Target, a DUF4019 domain-containing protein from Pseudomonadota: MTKRLFAILLLLLVTHAVHADDSEILQKVESSARSWLEFVDRGQYQESWENSSPLLRTKIPEAVWIKSLTTLRSSRGAINTRFIATAGATKSLSGFPDGDYVVLQFYTTFTGKGLILETVTLVKAADESWQVCDYVIK

Starting antibody Fv (each chain numbered sequentially; H: marks heavy-chain residues, L: light-chain residues, and target residues have no prefix): VH: EVQLVQSGAELKKPGESLKISCKASGYDFLKSHVVWVRQMPGEGLEWMGSIFPGISEPRYSLSFEGRVTFSVDKSTTTAYLQWSSLKVSDSAIYYCARRPISISSGNPLDPWGQGTLVTVSS VL: DIVMTQSPSSLSASVGDRVTITCRASQSIGDFLNWYQQKPGKAPKVLIYAASNRPSGIPSRFSGSGSGSHFTLTISSLQPEDFATYYCQEDLMNTPGTFGQGTKVEIK

This is the structural model for those sequences.
């Protein structure tokens, strides 16, 4: 009886740890995405490129990146709110080598502007950090 | 525990308006999408679109944009699907479903409402 | 929009048979693929998520595999309660969640 009660307690602790780990991973990835997005929001497009994954920097030259973000973001004004809408993990993503990826989508509003959907893709680096490798606005 | 309970079957005529409901309970209504899915008689599942209650922002598939309206009432944790003018071709079962936000468990539609049968006939 | 194509559209099988259903996406969707089971008169139920993961309570005879644009649902030994329609669904976040047309599994 004592061993079965101990096993039940152990099972409950394991399930709590797994649940907490999922929430912790999402918080870590979202925090990394939001920190990177601050460069974009402030018009620091060179810094956004420099602080991105090598996957992004290899695919898109810095000058092309700066021009693209200037076109996409310079006319939108200040961020009003950015609200996470979806998250998902995958090991296989079109246009990228196999790896650990998280795709986040944000509903984002700008002062005096309508709602947009921002998609931020992050890859897990060797040091366990999450680095932005793709950014799309719709 | 986590439940979506839909309003009852409807018998309508072409040109009439209709608003059907999906009452959510057992989870944070503001932090998951509500998805609407159509299933015509003998047919498969069709994604109509979704609404995110936290900002009341609907997204529609191309086939349904301009045809239907999604809305929410945050105080009653209820999502709505609405037509301004029904057609016979709107006859179908309509499901609501929750799409959660999670990294490790994916984002499958879970749970589903029981469905609302809408019959539109002259 | 992403087109999801299931094969076959229907099949007849006996209890104990191994059943394989395939789903092909018109573009790569990574692991963003779900499988649902629907019995007549009932709402669909999650069977497999993220291509290969089985939710708690789903029998181990159900397995999912594949990534990118080609996916497979396998039922290793068909049971009487498995006669249903099966749907794949792409879950790629920057597109609508498109369903395959369904595969009806019937008793032979």
């Amino acid at each position: 009886m004592t061993k079965r009660l101990f096993a039940i307690l152990l099972l409950l602790l394991v399930t709590h740890a797994v649940h907490a780990d999922d929430s912790e991973i999402l918080q870590k990835v979202e925090s990394s995405a939001r920190s990177w997005l601050e460069f974009v929001d402030r018009g620091q497009y060179q810094e956004s490129w420099e602080n991105s994954s090598p996957l992004l920097r290899t695919k898109i030259p810095e000058a092309v990146w700066i021009k693209s973000l200037t076109t996409l973001r310079s006319s939108r004004g200040a961020i009003n709110t950015r609200f996470i809408a979806t998250a998902g993990a995958t090991k296989s993503l079109s246009g990228f080598p196999d790896g650990d990826y998280v795709v986040l989508q944000f509903y984002t509003t700008f002062t005096g502007k309508g709602l947009i959907l921002e998609t931020v893709t992050l890859v897990k680096a060797a040091d366990e950090s999450w680095q932005v490798c793709d950014y799309v606005i719709k | 525990e986590v439940q979506l309970v839909q309003s009852g079957a409807e018998l309508k005529k072409p040109g009439e308006s209709l608003k059907i409901s999906c009452k959510a309970s057992g989870y944070d209504f503001l932090k998951s999408h509500v998805v609407w899915v159509r299933q015509m008689p003998g047919e498969g599942l069709e994604w109509m679109g979704s609404i995110f209650p936290g900002i009341s922002e609907p997204r529609y598939s191309l086939s349904f944009e301009g045809r239907v309206t999604f809305s929410v009432d945050k105080s009653t944790t209820t999502a709505y699907l609405q037509w301004s003018s029904l057609k016979v071709s709107d006859s179908a079962i309509y499901y609501c479903a929750r799409r959660p936000i999670s990294i490790s468990s994916g984002n499958p539609l879970d749970p589903w409402g029981q469905g609302t049968l809408v019959t539109v006939s002259s | 929009d992403i087109v999801m194509t299931q094969s076959p559209s229907s099949l007849s099988a006996s209890v104990g048979d191994r059943v394989t259903i395939t789903c092909r996406a018109s573009q790569s969707i990574g692991d963003f693929l779900n499988w649902y089971q629907q019995k007549p008169g009932k709402a669909p139920k999650v069977l497999i998520y993220a291509a290969s993961n089985r939710p708690s309570g789903i029998p181990s005879r159900f397995s999912g595999s594949g990534s990118g644009s080609h996916f497979t649902l396998t039922i290793s030994s068909l049971q009487p309660e498995d006669f249903a329609t099966y749907y794949c669904q792409e879950d790629l976040m920057n597109t609508p969640g498109t369903f395959g047309q369904g595969t009806k599994v019937e008793i032979k």

All structures and binding outcomes came from computational prediction rather than measurement.

## Variant 1

Computationally, the binder carrying H:glycine 54 to leucine, H:isoleucine 103 to valine and H:glycine 106 to glutamine bound comparably to the starting design, which was retained. H:Leu54 rested against Phe83, which glycine had only grazed, and H:Gln106 hydrogen-bonded to the Ala89 backbone. H:Val103 kept Ile25 and Leu26 and engaged Asp22 but lost Val102, while L:Asp31 lost its hydrogen bond to the Lys91 backbone. These gains and losses may have cancelled.

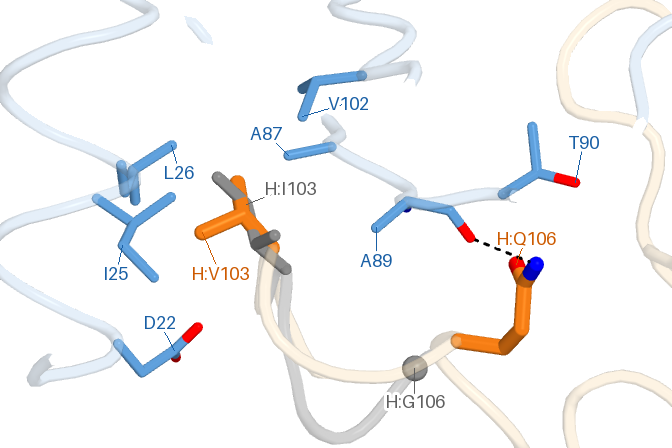
H:isoleucine 103 to valine and H:glycine 106 to glutamine near Asp22, Ile25, Leu26 and Ala89, with old side chains gray, new ones orange and target residues blue. These views use one predicted model apiece and draw its polar contacts as dashes; a bond that most other predictions lack is treated as absent in the text.

## Variant 2

The mutations H:serine 104 to leucine, L:glycine 30 to tyrosine and L:phenylalanine 32 to tryptophan boosted predicted affinity for the target. H:Leu104 gave up a side-chain hydrogen bond to Asp22 but kept the backbone one and reached Ile25. L:Tyr30 lay against the target loop at Leu93 and Ser94. L:Trp32 preserved contact with Gly88, Thr90 and Val103 and added a hydrogen bond to the Ala89 backbone, which a phenyl ring cannot donate. Greater nonpolar burial plausibly helped, and all three were carried forward.

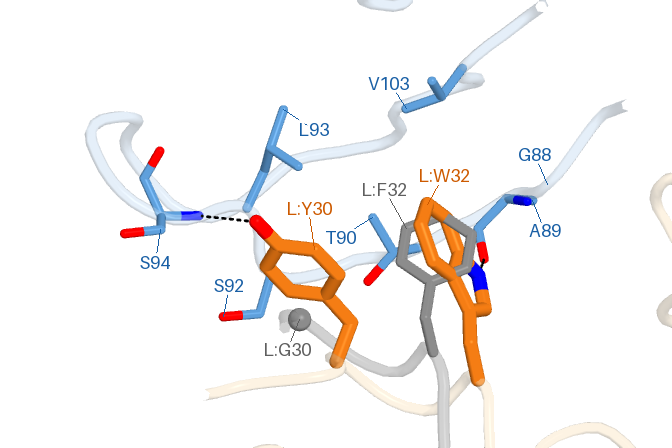
L:phenylalanine 32 to tryptophan and L:glycine 30 to tyrosine beside Ala89, Thr90, Leu93 and Ser94.

## Variant 3

The variant combining H:leucine 104 to serine, L:tyrosine 30 to aspartate and L:methionine 93 to proline was predicted to bind far less strongly than the best design so far. It could not be placed reliably on the target. The replaced side chains had covered Ile25, the Leu93 loop and the strand surface around Thr86 and Val103, respectively, so lost packing was a likely cause.

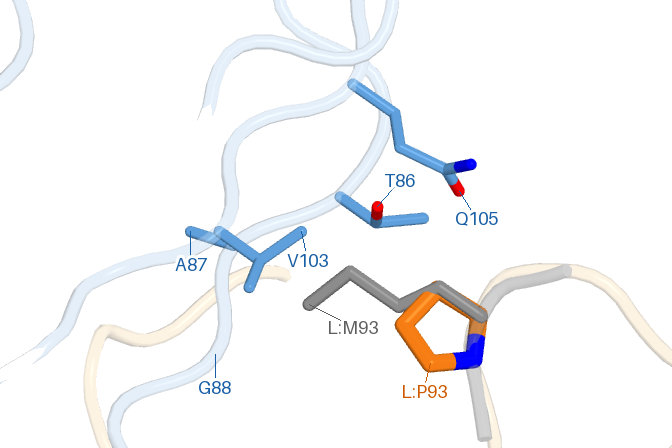
L:methionine 93 to proline, with Thr86, Ala87, Gly88, Val103 and Gln105.

## Variant 4

L:tyrosine 30 to aspartate and L:methionine 93 to proline made the modelled binder hold the target much less tightly. Again no dependable complex emerged, although H:Leu104 was present. The two light-chain mutations therefore sufficed for a large loss, but their separate contributions were unresolved.

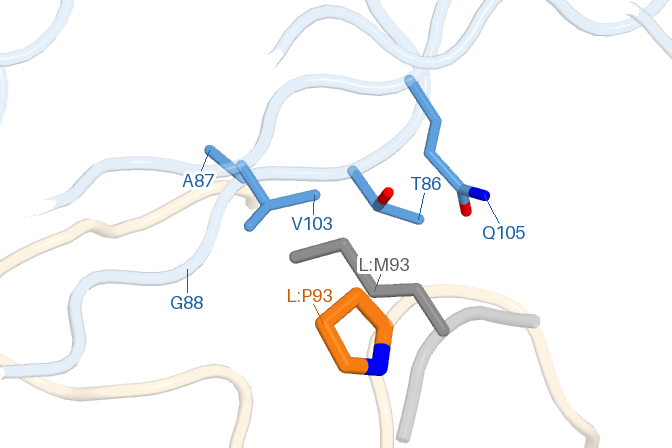
L:methionine 93 to proline beside Thr86 through Gly88, Val103 and Gln105.

## Variant 5

The variant with H:isoleucine 103 to tyrosine, L:tyrosine 30 to serine and L:tryptophan 32 to histidine lost much of its predicted affinity, and its binding geometry was uncertain. Tyrosine may have been too bulky for the space among Ile25, Leu26 and Val102. The smaller light-chain residues may also have left the surfaces around Ala89 and Leu93 less well covered.

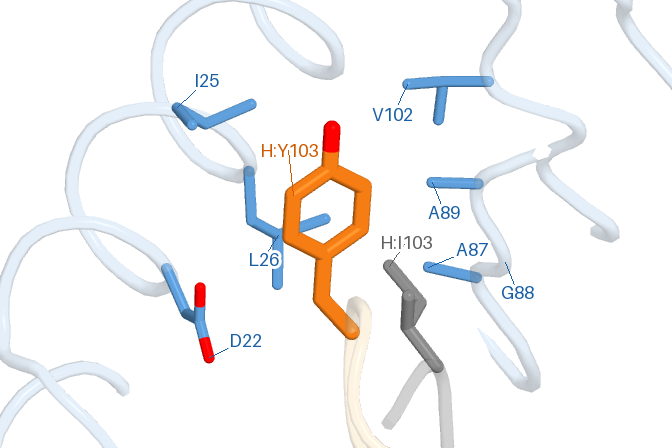
H:isoleucine 103 to tyrosine, with Asp22, Ile25, Leu26 and Val102.

## Variant 6

With H:serine 102 to lysine, H:isoleucine 103 to glutamate and H:asparagine 107 to tyrosine, the modelled association deteriorated sharply. The binder shifted, and H:Glu103 lost the hydrophobic cluster of Ile25, Leu26 and Val102, probably because burying a charge there was costly. H:Leu104 also lost its backbone bond to Asp22. A salt bridge from H:Lys102 to Glu30 and packing of H:Tyr107 against Thr86 and Ala87 did not compensate.

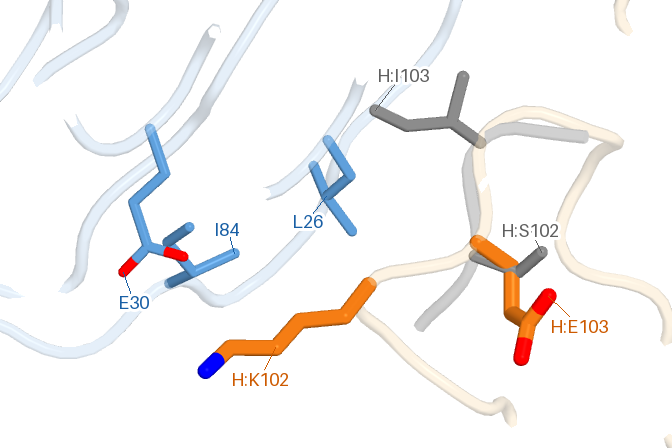
H:isoleucine 103 to glutamate and H:serine 102 to lysine near Leu26, Glu30 and Ile84, with the old binder superposed on the new pose.

## Variant 7

Computationally, the binder carrying H:isoleucine 55 to methionine, H:arginine 59 to tryptophan and L:aspartate 31 to asparagine bound less favorably than the best design so far. H:Met55 kept Phe83 and Tyr107 but lost Leu115. H:Trp59 gained contact with Tyr107, and L:Asn31 remained peripheral. Elsewhere, H:Phe52 lost Ala85 and L:Met93 lost Ala87 and Gly88, suggesting a poorer fit along that strand.

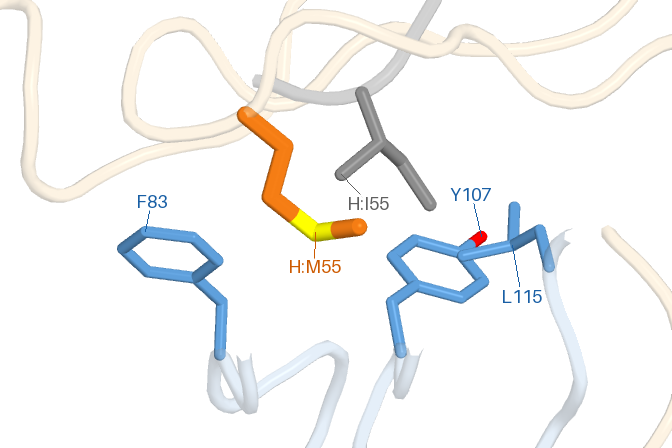
H:isoleucine 55 to methionine beside Phe83, Tyr107 and Leu115.

## Variant 8

The mutations H:isoleucine 103 to valine and H:leucine 104 to tyrosine raised predicted affinity, and both were carried forward. H:Val103 retained Ile25, Leu26 and Val102 and formed a backbone-to-backbone hydrogen bond with Ala89. H:Tyr104 spanned Ile25 and Ala89, bridging helix and strand. Both backbones stayed bonded to Asp22, although H:Ser102 lost its bond there. Valine had also appeared in the neutral variant 1, so any benefit from it may have depended on its neighbors.

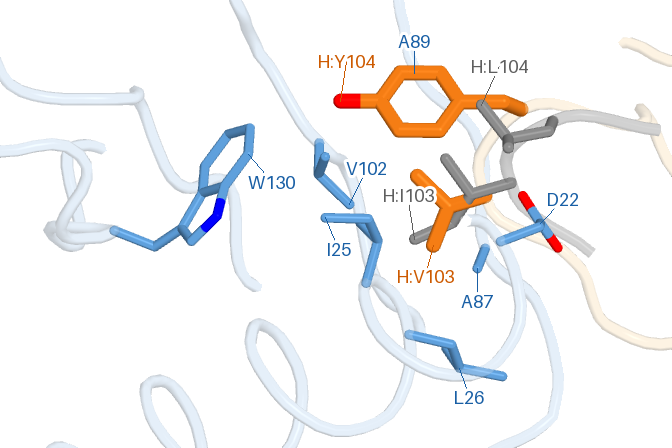
H:isoleucine 103 to valine and H:leucine 104 to tyrosine among Asp22, Ile25, Leu26, Ala89 and Val102.

## Variant 9

The variant with H:glutamate 57 to histidine and L:methionine 93 to proline was expected to bind less strongly than the best design so far. H:His57 kept Leu115 and added Tyr107. L:Pro93, however, reached only Thr86, whereas methionine had also covered Ala87, Gly88, Val103 and Gln105. The short, rigid ring seemed a poor substitute for a flexible side chain lying across the strands.

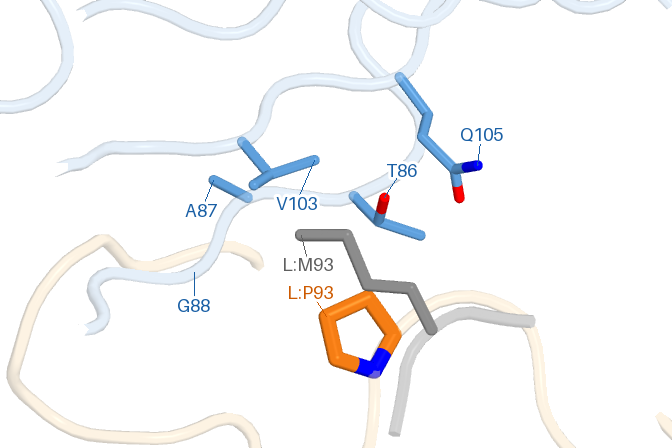
L:methionine 93 to proline near Thr86, Val103 and Gln105.

## Variant 10

Put simply, H:serine 105 to glutamine and L:tyrosine 30 to asparagine loosened the binder's predicted hold on the target. H:Gln105 settled against Asp22, but L:Asn30 only skimmed the loop where tyrosine had leaned on Leu93. Losing that contact may have outweighed the gain, although neither mutation was tested alone.

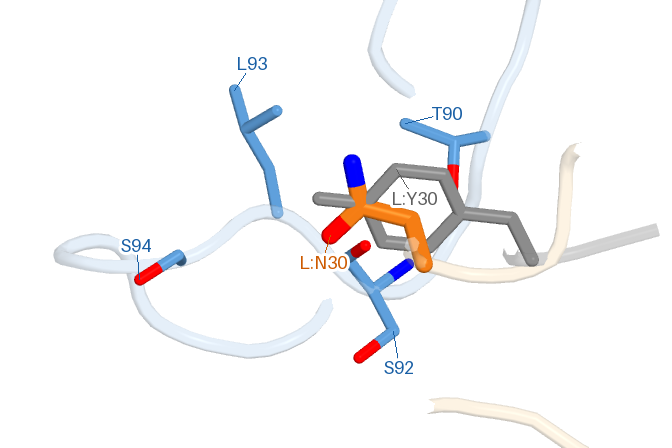
L:tyrosine 30 to asparagine beside Thr90, Ser92, Leu93 and Ser94.

## Variant 11

The variant with H:phenylalanine 52 to valine and H:serine 102 to valine lost a great deal of computed affinity. H:Val52 still met Phe83 and Tyr107 but no longer Ala85, and nearby H:Ile55 lost Leu115. H:Val102 made only glancing contact, as serine had. Removing the aromatic ring may have loosened this patch, but the modest contact changes did not fully explain so large a loss.

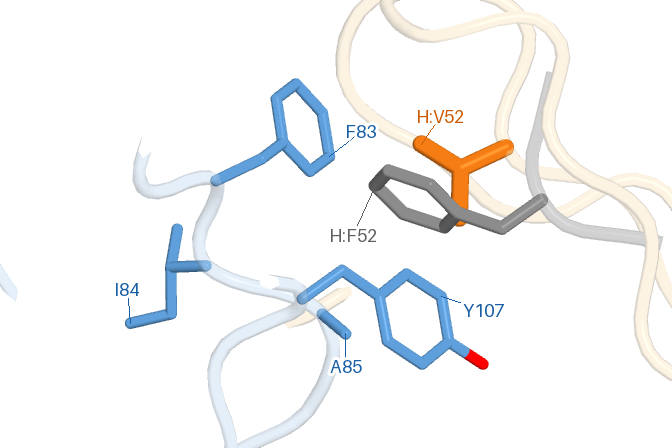
H:phenylalanine 52 to valine, with Phe83, Ile84, Ala85 and Tyr107.

## Variant 12

With L:asparagine 53 to serine, L:methionine 93 to proline and L:asparagine 94 to glycine, the predicted association weakened. The backbones of L:Pro93 and L:Gly94 both hydrogen-bonded to Gln105, but methionine's packing across Thr86, Ala87, Gly88 and Val103 disappeared, again suggesting that this coverage mattered. Neither L:Asn53 nor L:Ser53 made lasting contact with the target.

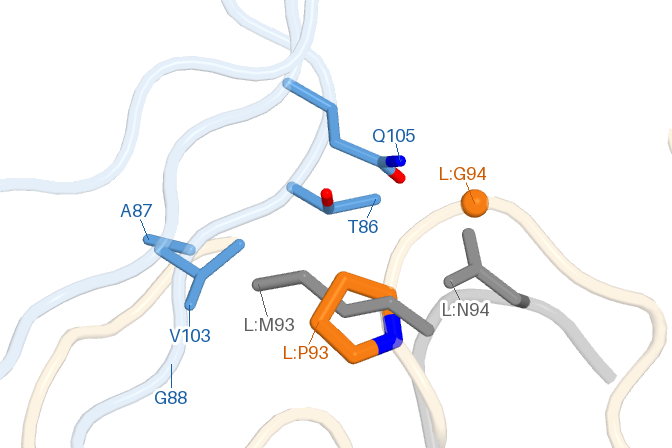
L:methionine 93 to proline and L:asparagine 94 to glycine near Thr86, Val103 and Gln105.

## Variant 13

Computationally, the binder carrying H:serine 105 to arginine, L:tyrosine 30 to aspartate and L:methionine 93 to proline bound far less favorably than the best design so far. H:Arg105 formed no stable contact, despite the opposite charge of nearby Asp22. L:Asp30 lost Leu93, and L:Pro93 retained only Ala87. As in variants 3 and 4, the light chain probably surrendered too much nonpolar contact.

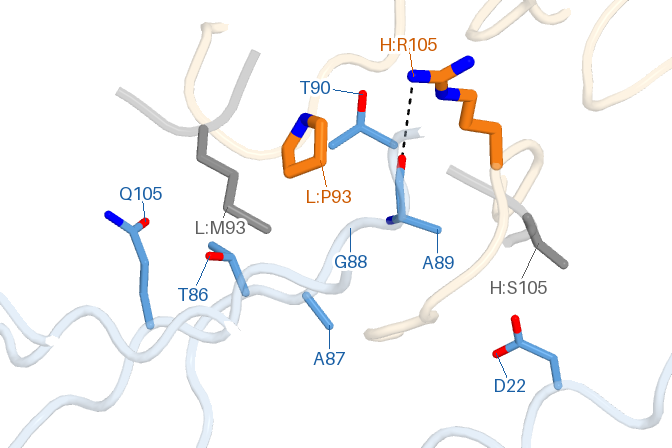
L:methionine 93 to proline and H:serine 105 to arginine, with Asp22, Thr86 through Thr90, and Gln105.

## Variant 14

The mutations H:glycine 54 to leucine, L:tyrosine 30 to asparagine and L:asparagine 94 to glycine boosted predicted affinity and were carried forward. H:Leu54 took over contact with Phe83 from H:Phe52, and the L:Gly94 backbone bonded to Gln105. This time L:Asn30 maintained contact with Leu93 and hydrogen-bonded to the Ser94 backbone. H:Arg59 also gained Leu117, and the H:Ser105 backbone bonded to Asp22. Each mutation had earlier appeared in a neutral or unfavorable variant, so the accompanying changes seemed to matter.

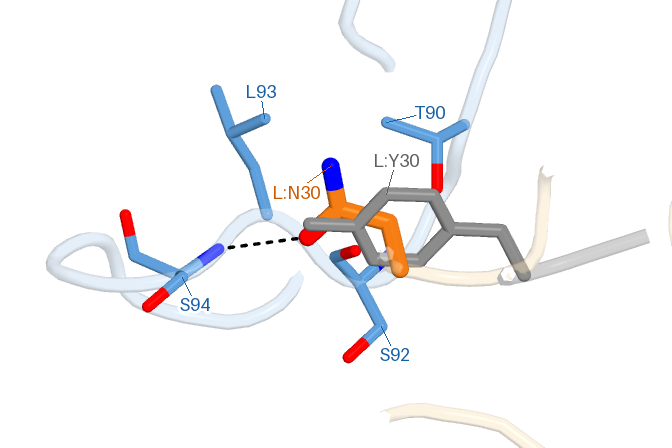
L:tyrosine 30 to asparagine, with Thr90, Ser92, Leu93 and Ser94.

## Variant 15

The variant with H:arginine 99 to glutamine, H:glycine 106 to glutamine and L:asparagine 53 to serine was predicted to bind much less strongly and was discarded. H:Arg99 had only brushed Thr86, and none of the new residues engaged the target steadily. H:His33 lost its packing against Tyr107, and H:Arg59 lost Leu117. Direct contacts explained little; H:Arg99 may have supported the shape of the third heavy-chain loop.

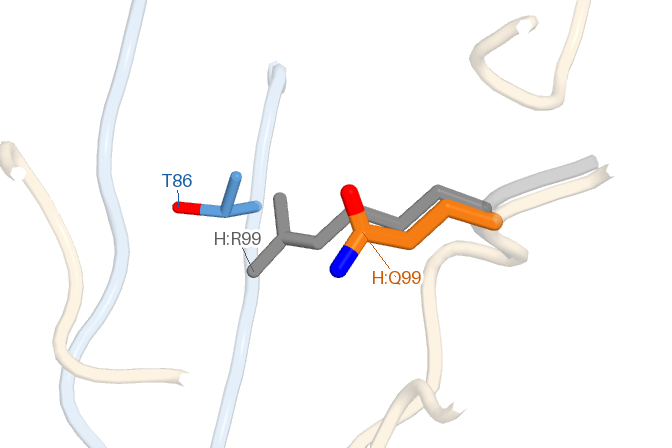
H:arginine 99 to glutamine beside Thr86.

## Final design and target preferences

Variant 14 was the best overall, with far better predicted binding than the starting design: VH: EVQLVQSGAELKKPGESLKISCKASGYDFLKSHVVWVRQMPGEGLEWMGSIFPLISEPRYSLSFEGRVTFSVDKSTTTAYLQWSSLKVSDSAIYYCARRPISVYSGNPLDPWGQGTLVTVSS VL: DIVMTQSPSSLSASVGDRVTITCRASQSINDWLNWYQQKPGKAPKVLIYAASNRPSGIPSRFSGSGSGSHFTLTISSLQPEDFATYYCQEDLMGTPGTFGQGTKVEIK

It differed from the start by H:Leu54, H:Val103, H:Tyr104, L:Asn30, L:Trp32 and L:Gly94, and its interface was modelled with confidence.

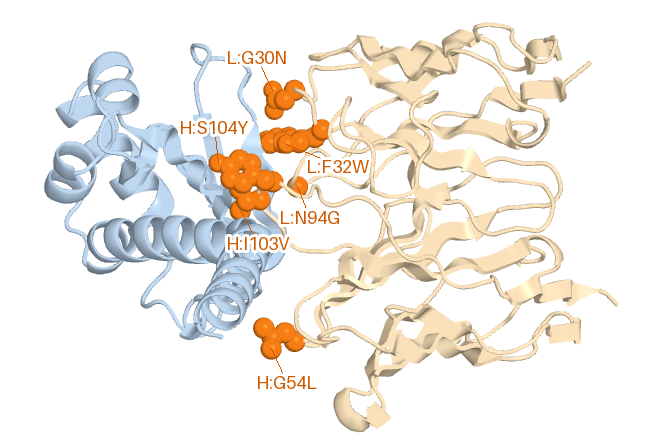
The whole final complex, with the target pale blue, the binder pale orange and side chains differing from the start as orange spheres.

The predictions favored a compact, branched hydrophobic residue at H:103 against Ile25, Leu26 and Val102, with tyrosine at H:104 and backbone hydrogen bonds from this loop to Asp22. Along the strands, they favored tryptophan at L:32, methionine at L:93 and hydrogen bonds to the target backbone from H:His33, H:Val103, H:Asn107 and L:Trp32. Around Phe83 and Tyr107, the preferred arrangement was aromatic H:Phe52 with aliphatic H:Leu54 and H:Ile55. At L:30, either tyrosine or asparagine served when it reached Leu93.

The predictions disfavored variants with glutamate or tyrosine at H:103, valine at H:52, glutamine at H:99, or proline at L:93, especially together with aspartate at L:30. Because mutations were always introduced in groups, these single-position preferences remained inferences.